# A minibinder against citrate lyase holo-[acyl-carrier protein] synthase

An arginine on a target loop stands out at this site: the starting binder both packs against it and hydrogen-bonds to it, using its N-terminal loop and second helix. The target is citrate lyase holo-[acyl-carrier protein] synthase from Companilactobacillus, and the binder is a 67-residue miniprotein. All structures and binding effects described here are computed predictions, not measurements.

Target sequence: MVDVFSEGIKQDIVHVLKNRDSRVMEQQMLFRNLNKHQSLVSAKLNIPGPVKNNIYLAEMFSIGLKEFLKGMDIDYQLIRDVATGPEAFVIIEGNASSVKKTAIKFEDNNELGRLFDIDVLISEGDALKPLSRSNFNEPERKCLLCGKPAKVCARSRNHSVEEMQLFINKLINRKLEFSWN

Starting binder: KRIFESISELAEYLIEKIRSGEYDLSDEGVREYIINNLFLLVDHLDDDEEQKKAVAAVEQVLREHDQ

Predicted complex (target, then binder):
Amino acid sequence: MVDVFSEGIKQDIVHVLKNRDSRVMEQQMLFRNLNKHQSLVSAKLNIPGPVKNNIYLAEMFSIGLKEFLKGMDIDYQLIRDVATGPEAFVIIEGNASSVKKTAIKFEDNNELGRLFDIDVLISEGDALKPLSRSNFNEPERKCLLCGKPAKVCARSRNHSVEEMQLFINKLINRKLEFSWN
Amino acid sequence: KRIFESISELAEYLIEKIRSGEYDLSDEGVREYIINNLFLLVDHLDDDEEQKKAVAAVEQVLREHDQ
Repeated sequence: MVDVFSEGIKQDIVHVLKNRDSRVMEQQMLFRNLNKHQSLVSAKLNIPGPVKNNIYLAEMFSIGLKEFLKGMDIDYQLIRDVATGPEAFVIIEGNASSVKKTAIKFEDNNELGRLFDIDVLISEGDALKPLSRSNFNEPERKCLLCGKPAKVCARSRNHSVEEMQLFINKLINRKLEFSWN
Repeated sequence: KRIFESISELAEYLIEKIRSGEYDLSDEGVREYIINNLFLLVDHLDDDEEQKKAVAAVEQVLREHDQ
């Protein structure tokens, strides 16, 4: 059993926030070539604490992304393996609402999907428009450890970073055990 | 546990605790605690320019201690 969170370079928060800006810029650059029959998927992991990437997290991202994208008609894919977390930008042909419903189901029900944040964006006129869970009458993301909305749980600091990392470590080791053994 | 509605509120709280001496930055466990509390909110809240500025203020205080 590996200690996932003992590996990787701890990120400072300013660098993580700057990377969010870089991600938005990439979304906007890809948007310029997005037609009305396409949607843009922007995928990343929701990993608590300052270690946002390492060989284990990158492997989980690769496996989960492949599962999510299975059967989709992919026109373009870019993977960014950066210290602030693995990221993917995928242009998909087809029904954007169907892609978003698949993303919500993956995030809520797939064991690896619970670690994912998958945004589905479409072109509406000249603007990039994100699809939301509320557009599909779906509830907010739930905490990994309890049934409360994740944002409510975070504001109250109901679980420590260490508790959440322990849960994720067990999940990753379970998935890696199958792969390593 | 105190509930923080924004990163700005948390940042102000942390800076006051550091400046008062209640949080001793020479203790690596204290530094880790500060950083982890910031990440709890950053990971789950939408950021904006005010929140980015608040985070930068905490990071600057941490860097000044290292000089």

The arginine is target Arg157. Nearby lie the target's Ala150 to Ser156 stretch and Val161, and the site continues across the Gly49 loop to a helix bearing Ile13, Leu17 and Arg20. Edits are always to the binder. Each mutant is compared with the parent, meaning the best design so far.

## Around target Arg157 and the Gly49 loop

The first mutant combines Phe4→Tyr and Leu40→Gln. In the binder's N-terminal loop, Phe4 lies against target Arg157 and shares a backbone hydrogen bond with Arg155, while Leu40, on helix 2, touches target Arg157 and Val161. Predicted affinity is far lower, and the mutant has no reliable placement on the target. A polar amide may be a poor substitute for leucine here, but the two edits cannot be judged separately.

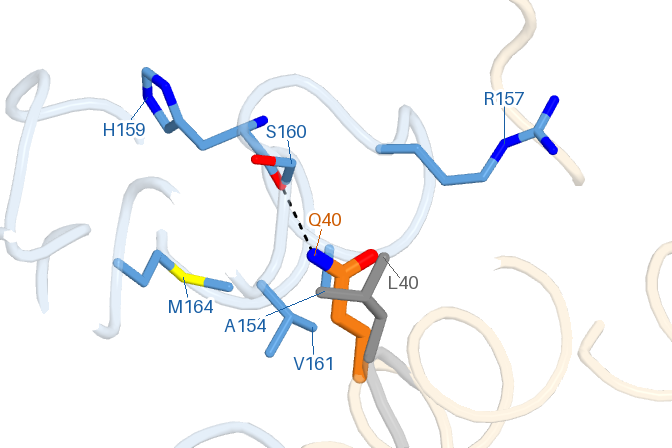
Leu40→Gln, with the old side chain in gray, the new one in orange and target residues, including Arg157, Val161 and Met164, in blue. Each close-up shows one of several predicted models, with close polar atoms joined by dashes; the text counts only contacts that most of the models share.

Leu40→Trp comes with Asp43→Trp, both on helix 2. Leu40 rests on target Arg157 and Val161, and Asp43 forms a salt bridge with target Lys52 and a hydrogen bond to the Gly49 backbone. By the model, this mutant is much less likely to bind. No convincing complex emerges; the bulky rings may not fit, and the acid's charge pairing is also gone.

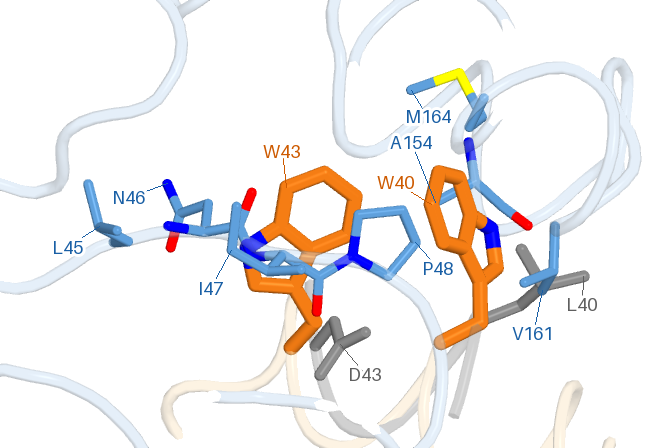
Leu40→Trp and Asp43→Trp, with target Asn46, Ile47, Pro48, Ala154 and Val161.

Phe39→Tyr adds a hydroxyl to a helix 2 ring nestled among target Ile13, Gly49, Pro50 and Lys52. The modelled interface deteriorates sharply, leaving the binder's position uncertain. The pocket probably lacks either room or a hydrogen-bond partner for the extra oxygen.

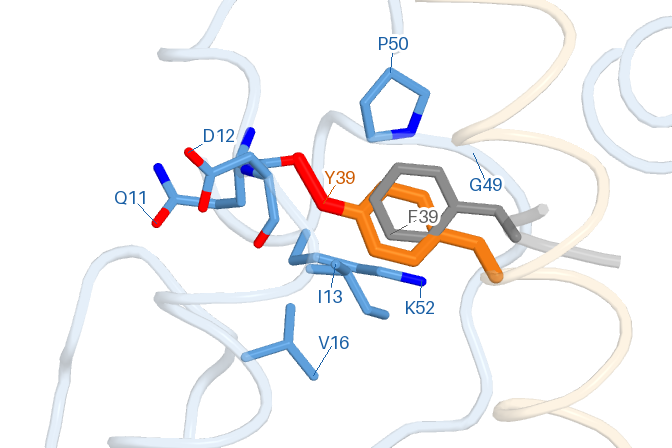
Phe39→Tyr among target Ile13, Val16, Gly49, Pro50 and Lys52.

Another mutant carries Lys1→Asp and Asn36→Phe. The N-terminal Lys1 leans on target Arg157 and hydrogen-bonds to its backbone, and Asn36, on helix 2, touches target Val161. The predicted effect is strongly negative. Without a trustworthy bound structure, the charge reversal, the added bulk or both could be responsible.

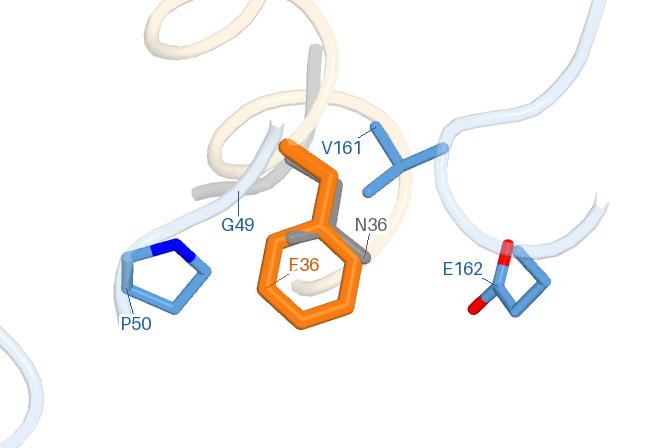
Asn36→Phe near target Gly49, Pro50, Val161 and Glu162.

## From target Ile13 to the Arg155 edge

Leu38→Gly removes a helix 2 side chain that contacts target Ile13. The modelled interaction gets much weaker, with no well-defined binding mode. Glycine gives up hydrophobic packing and tends to destabilize helices, so the cost may fall on the binder's fold as well as its interface.

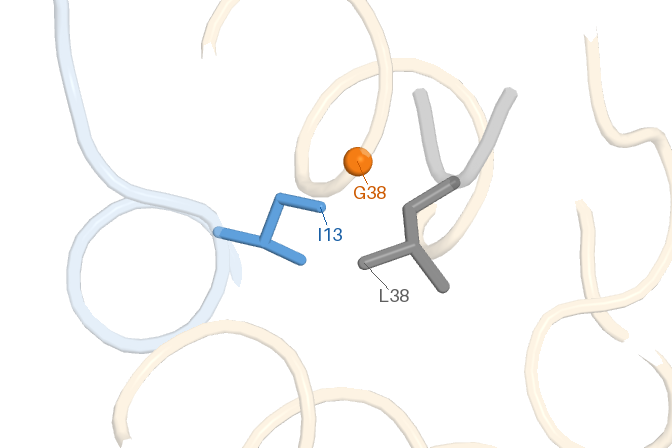
Leu38→Gly beside target Ile13, with the mutant overlaid on the parent's pose.

Ile3→Glu is paired with Asp48→Leu. The loop residue Ile3 sits against target Arg155 and Ser156, whereas Asp48, on helix 3, has no lasting target contact. Predicted affinity is higher, and this mutant becomes the parent.

Glu3 keeps the same packing and brings a negative charge near target Arg155, while Leu48 settles onto target Leu17 and Arg20. Binder Gln51 now reaches both of those residues, and the backbone of binder Asp46 hydrogen-bonds to Arg20. In exchange, binder Leu38 and Glu59 lose contacts with target Ile13, and binder Val42 loses its bond to Arg20. Charge matching and new hydrophobic packing are both plausible benefits, but neither edit is tested alone.

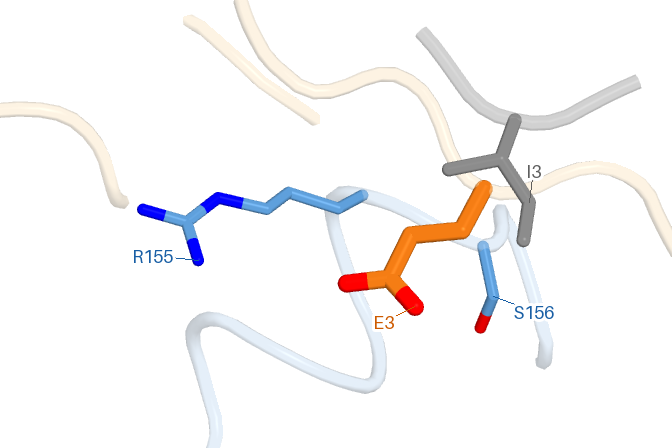
Ile3→Glu next to target Arg155 and Ser156.

Phe4→Gly strips the ring from the loop residue that touches target Arg157 and bonds to the Arg155 backbone. The model rates the mutant far less likely to bind. Gly4 only grazes target Arg155 and Ser156, and binder Glu3 loses its packing on Arg155. The ring probably helps hold the whole loop in position, which would explain why even a backbone bond depends on it.

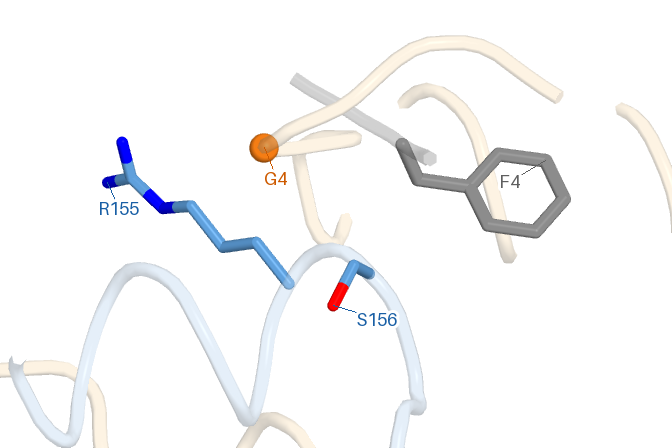
Phe4→Gly near target Arg155 and Ser156, with the parent overlaid on the mutant's pose.

His44→Glu alters the loop after helix 2, where the histidine lies on target Ala150, Lys151 and Ala154. The modelled interface improves, and the edit is carried forward. Glu44 still touches Ala154 and adds a salt bridge with target Arg141, the likely source of the gain. Nearby, binder Leu45 meets target Lys151, and binder Asp43 recovers its hydrogen bond to the target Gly49 backbone.

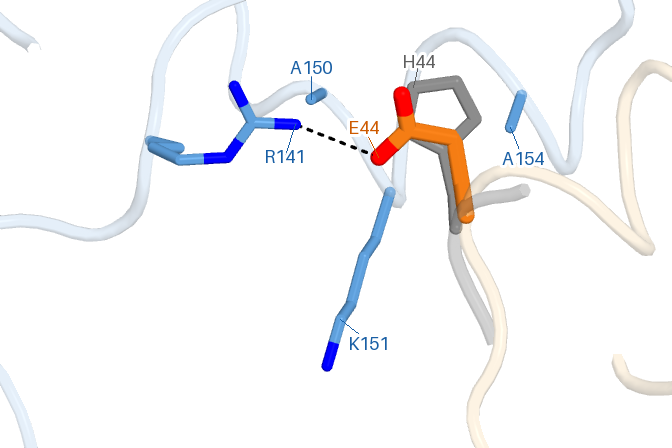
His44→Glu with target Arg141, Ala150, Lys151 and Ala154.

## The central patch and its charged surroundings

Leu40→Tyr changes only the helix 2 residue packed on target Arg157 and Val161. Predicted affinity is much lower, and the model cannot place the binder with confidence. Together with the earlier glutamine and tryptophan double mutants, this suggests a space suited to a nonpolar side chain of about leucine's size.

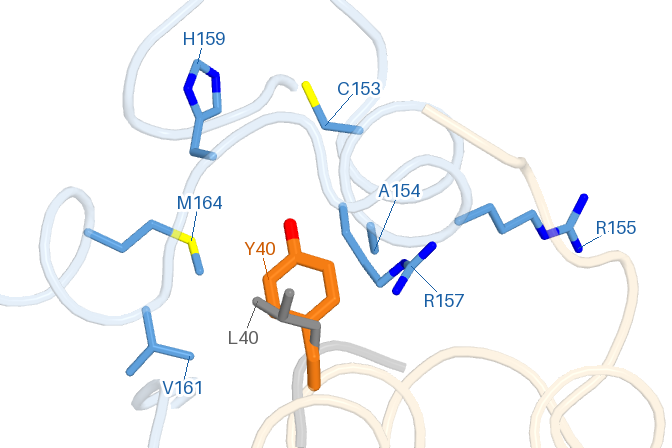
Leu40→Tyr amid target Ala154, Arg157, His159, Val161 and Met164.

Leu48→Arg puts a positive charge on helix 3, where leucine covers target Leu17 and Arg20. The predicted effect is roughly neutral, so the parent keeps Leu48. Arg48 forms a salt bridge with target Asp21, binder Glu49 no longer sits close to that like charge, and binder Asn36 gains a hydrogen bond to target Glu162. The electrostatic gains appear to offset the lost packing.

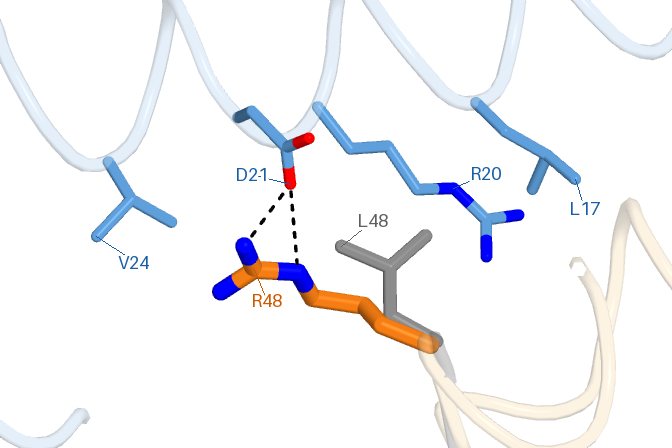
Leu48→Arg alongside target Leu17, Arg20, Asp21 and Val24.

Asp43→Arg reverses the charge of the helix 2 residue that engages target Lys52 and the Gly49 backbone. The modelled interaction becomes far weaker, and no dependable pose remains. Arginine would face a like charge in that lysine and, as with tryptophan earlier, a large side chain probably cannot reproduce the short acid's bonds.

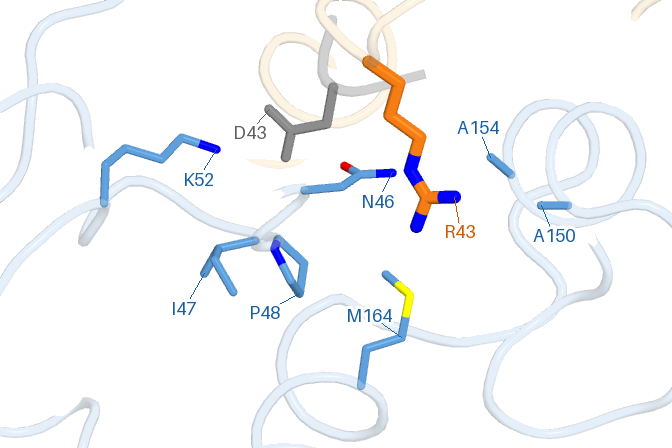
Asp43→Arg with target Asn46, Ile47, Pro48 and Lys52.

Phe4→Asp places an acid where the parent packs against target Arg157 and bonds to the Arg155 backbone. The result is a large drop in predicted affinity, with no clear bound arrangement. As the glycine mutant also suggests, this position seems to need the ring's packing surface, and a charge complementary to the arginines does not replace it.

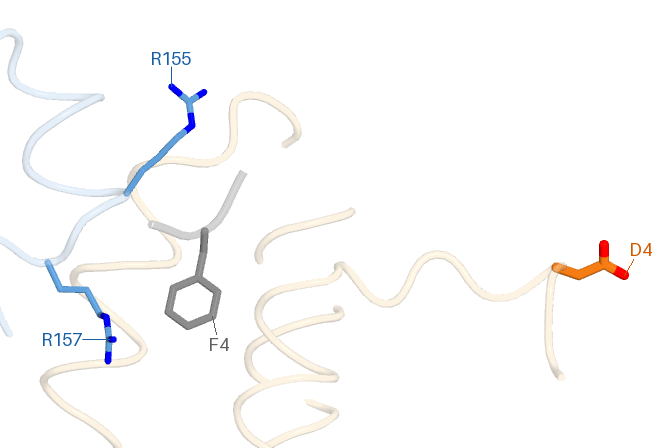
Phe4→Asp by target Arg155 and Arg157, with the mutant superimposed on the parent's pose.

Glu44→Asp shortens by one methylene the loop side chain that pairs with target Arg141 and touches Ala154. This mutant is less likely to bind, by the model. Asp44 pairs instead with target Arg20, Arg23 and Lys44, close to the like charge of target Asp117, which points to a shifted pose. Binder Asp46 gains a salt bridge with target Arg155, but binder Asp43 loses its bonds to the Gly49 loop and binder Leu45 leaves target Lys151. Reach apparently matters here as well as charge.

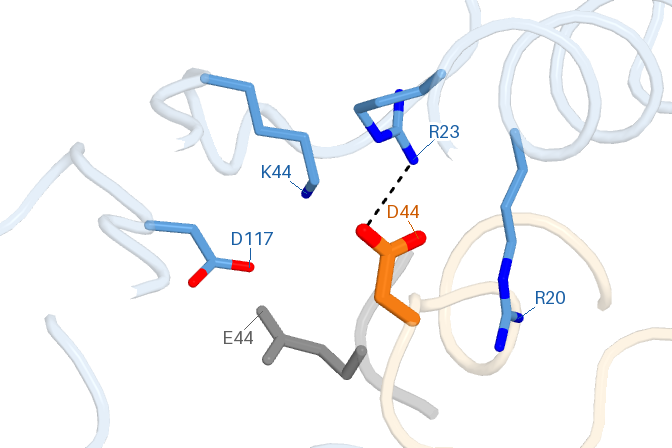
Glu44→Asp with target Arg20, Arg23, Lys44 and Asp117, the parent superimposed on the mutant's pose.

## The Ile13 rim and the binder helices behind it

Ile35→Leu moves the branch point of a helix 2 side chain that has no consistent target contact. The predicted effect is negative. Leu35 just brushes target Ile13, and binder Asn36 hydrogen-bonds to target Glu162. These contacts do not explain the loss, which may arise from packing within the binder.

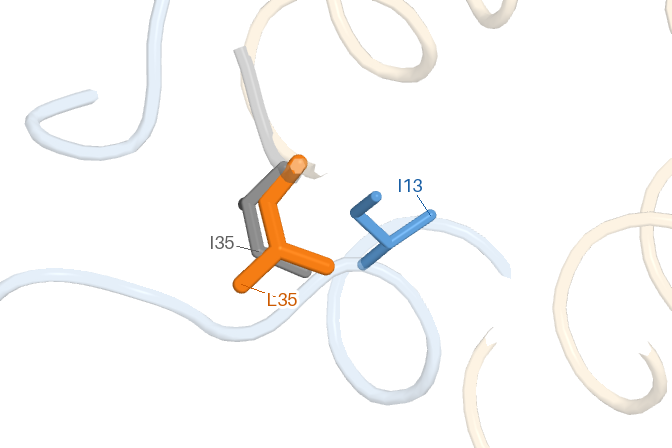
Ile35→Leu near target Ile13.

Leu62→Phe enlarges a helix 3 residue that also makes no sustained contact with the target. The modelled interaction gets stronger, and the mutant becomes the parent. Phe62 stays off the interface. Binder Asn36 bonds to target Glu162, but that bond also appears with Leu48→Arg and Ile35→Leu, so it is a weak explanation. Better internal packing is a possibility.

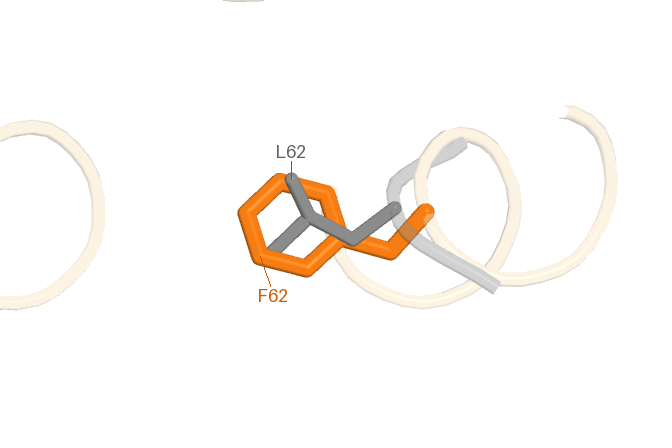
Leu62→Phe, with no target residue close enough to draw.

Glu59→Leu replaces a helix 3 acid that lies near the like charge of target Asp12. Predicted affinity is higher, and the edit is kept. Leu59 only skims target Ile13 and Val14, while binder Val42 gains packing on target Leu17 and binder Leu45 on target Arg155. With so little direct contact, relief of charge repulsion is a likely reason.

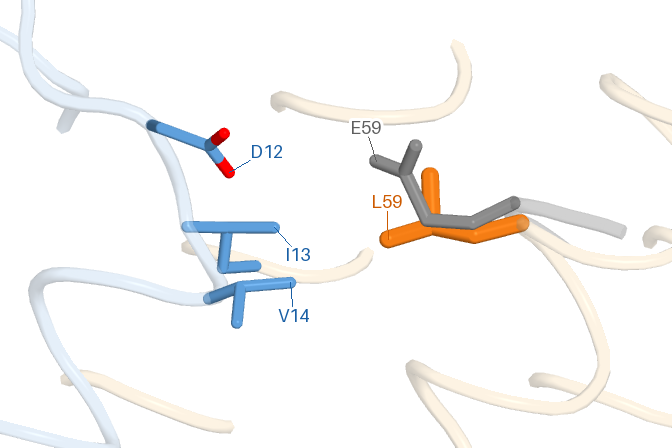
Glu59→Leu beside target Asp12, Ile13 and Val14.

## The interface as a whole

The best design of the series carries Ile3→Glu, His44→Glu, Asp48→Leu, Glu59→Leu and Leu62→Phe. Its interface is modelled with confidence, and its predicted affinity is far higher than that of the starting binder.

Final binder: KREFESISELAEYLIEKIRSGEYDLSDEGVREYIINNLFLLVDELDDLEEQKKAVAAVLQVFREHDQ

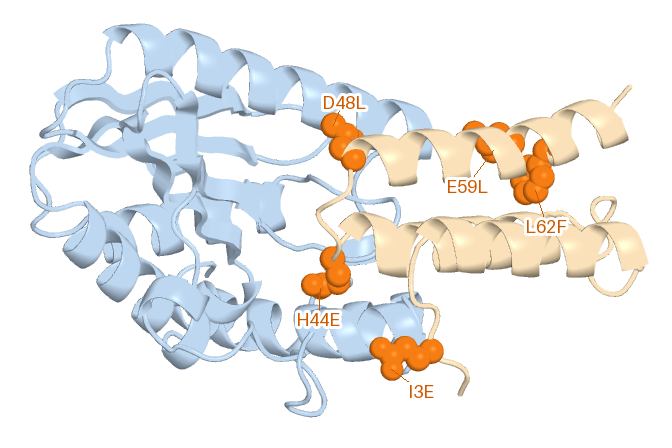
The final complex, with the target in pale blue, the binder in pale orange and side chains that differ from the start as orange spheres.

The predictions favor a closely fitted hydrophobic center: binder Phe4 on target Arg157, binder Leu40 between Arg157 and Val161, and binder Phe39 between target Ile13 and the Gly49 loop. Around it they favor acids facing the target's basic residues, with binder Asp43 at target Lys52 and a glutamate at binder position 44, long enough to reach Arg141. Binder Glu3 also pairs with target Arg155 in the final model.

Along the target's Leu17 helix there is more latitude, as binder position 48 does about equally well with leucine or arginine. The model prefers leucine to an acid at binder position 59, near target Asp12, and phenylalanine to leucine at position 62, away from the interface. In the binder, the predictions argue against glycine at 4 or 38, aspartate at 4 or 44, leucine at 35, tyrosine at 39 or 40, and a bulky positive side chain at 43.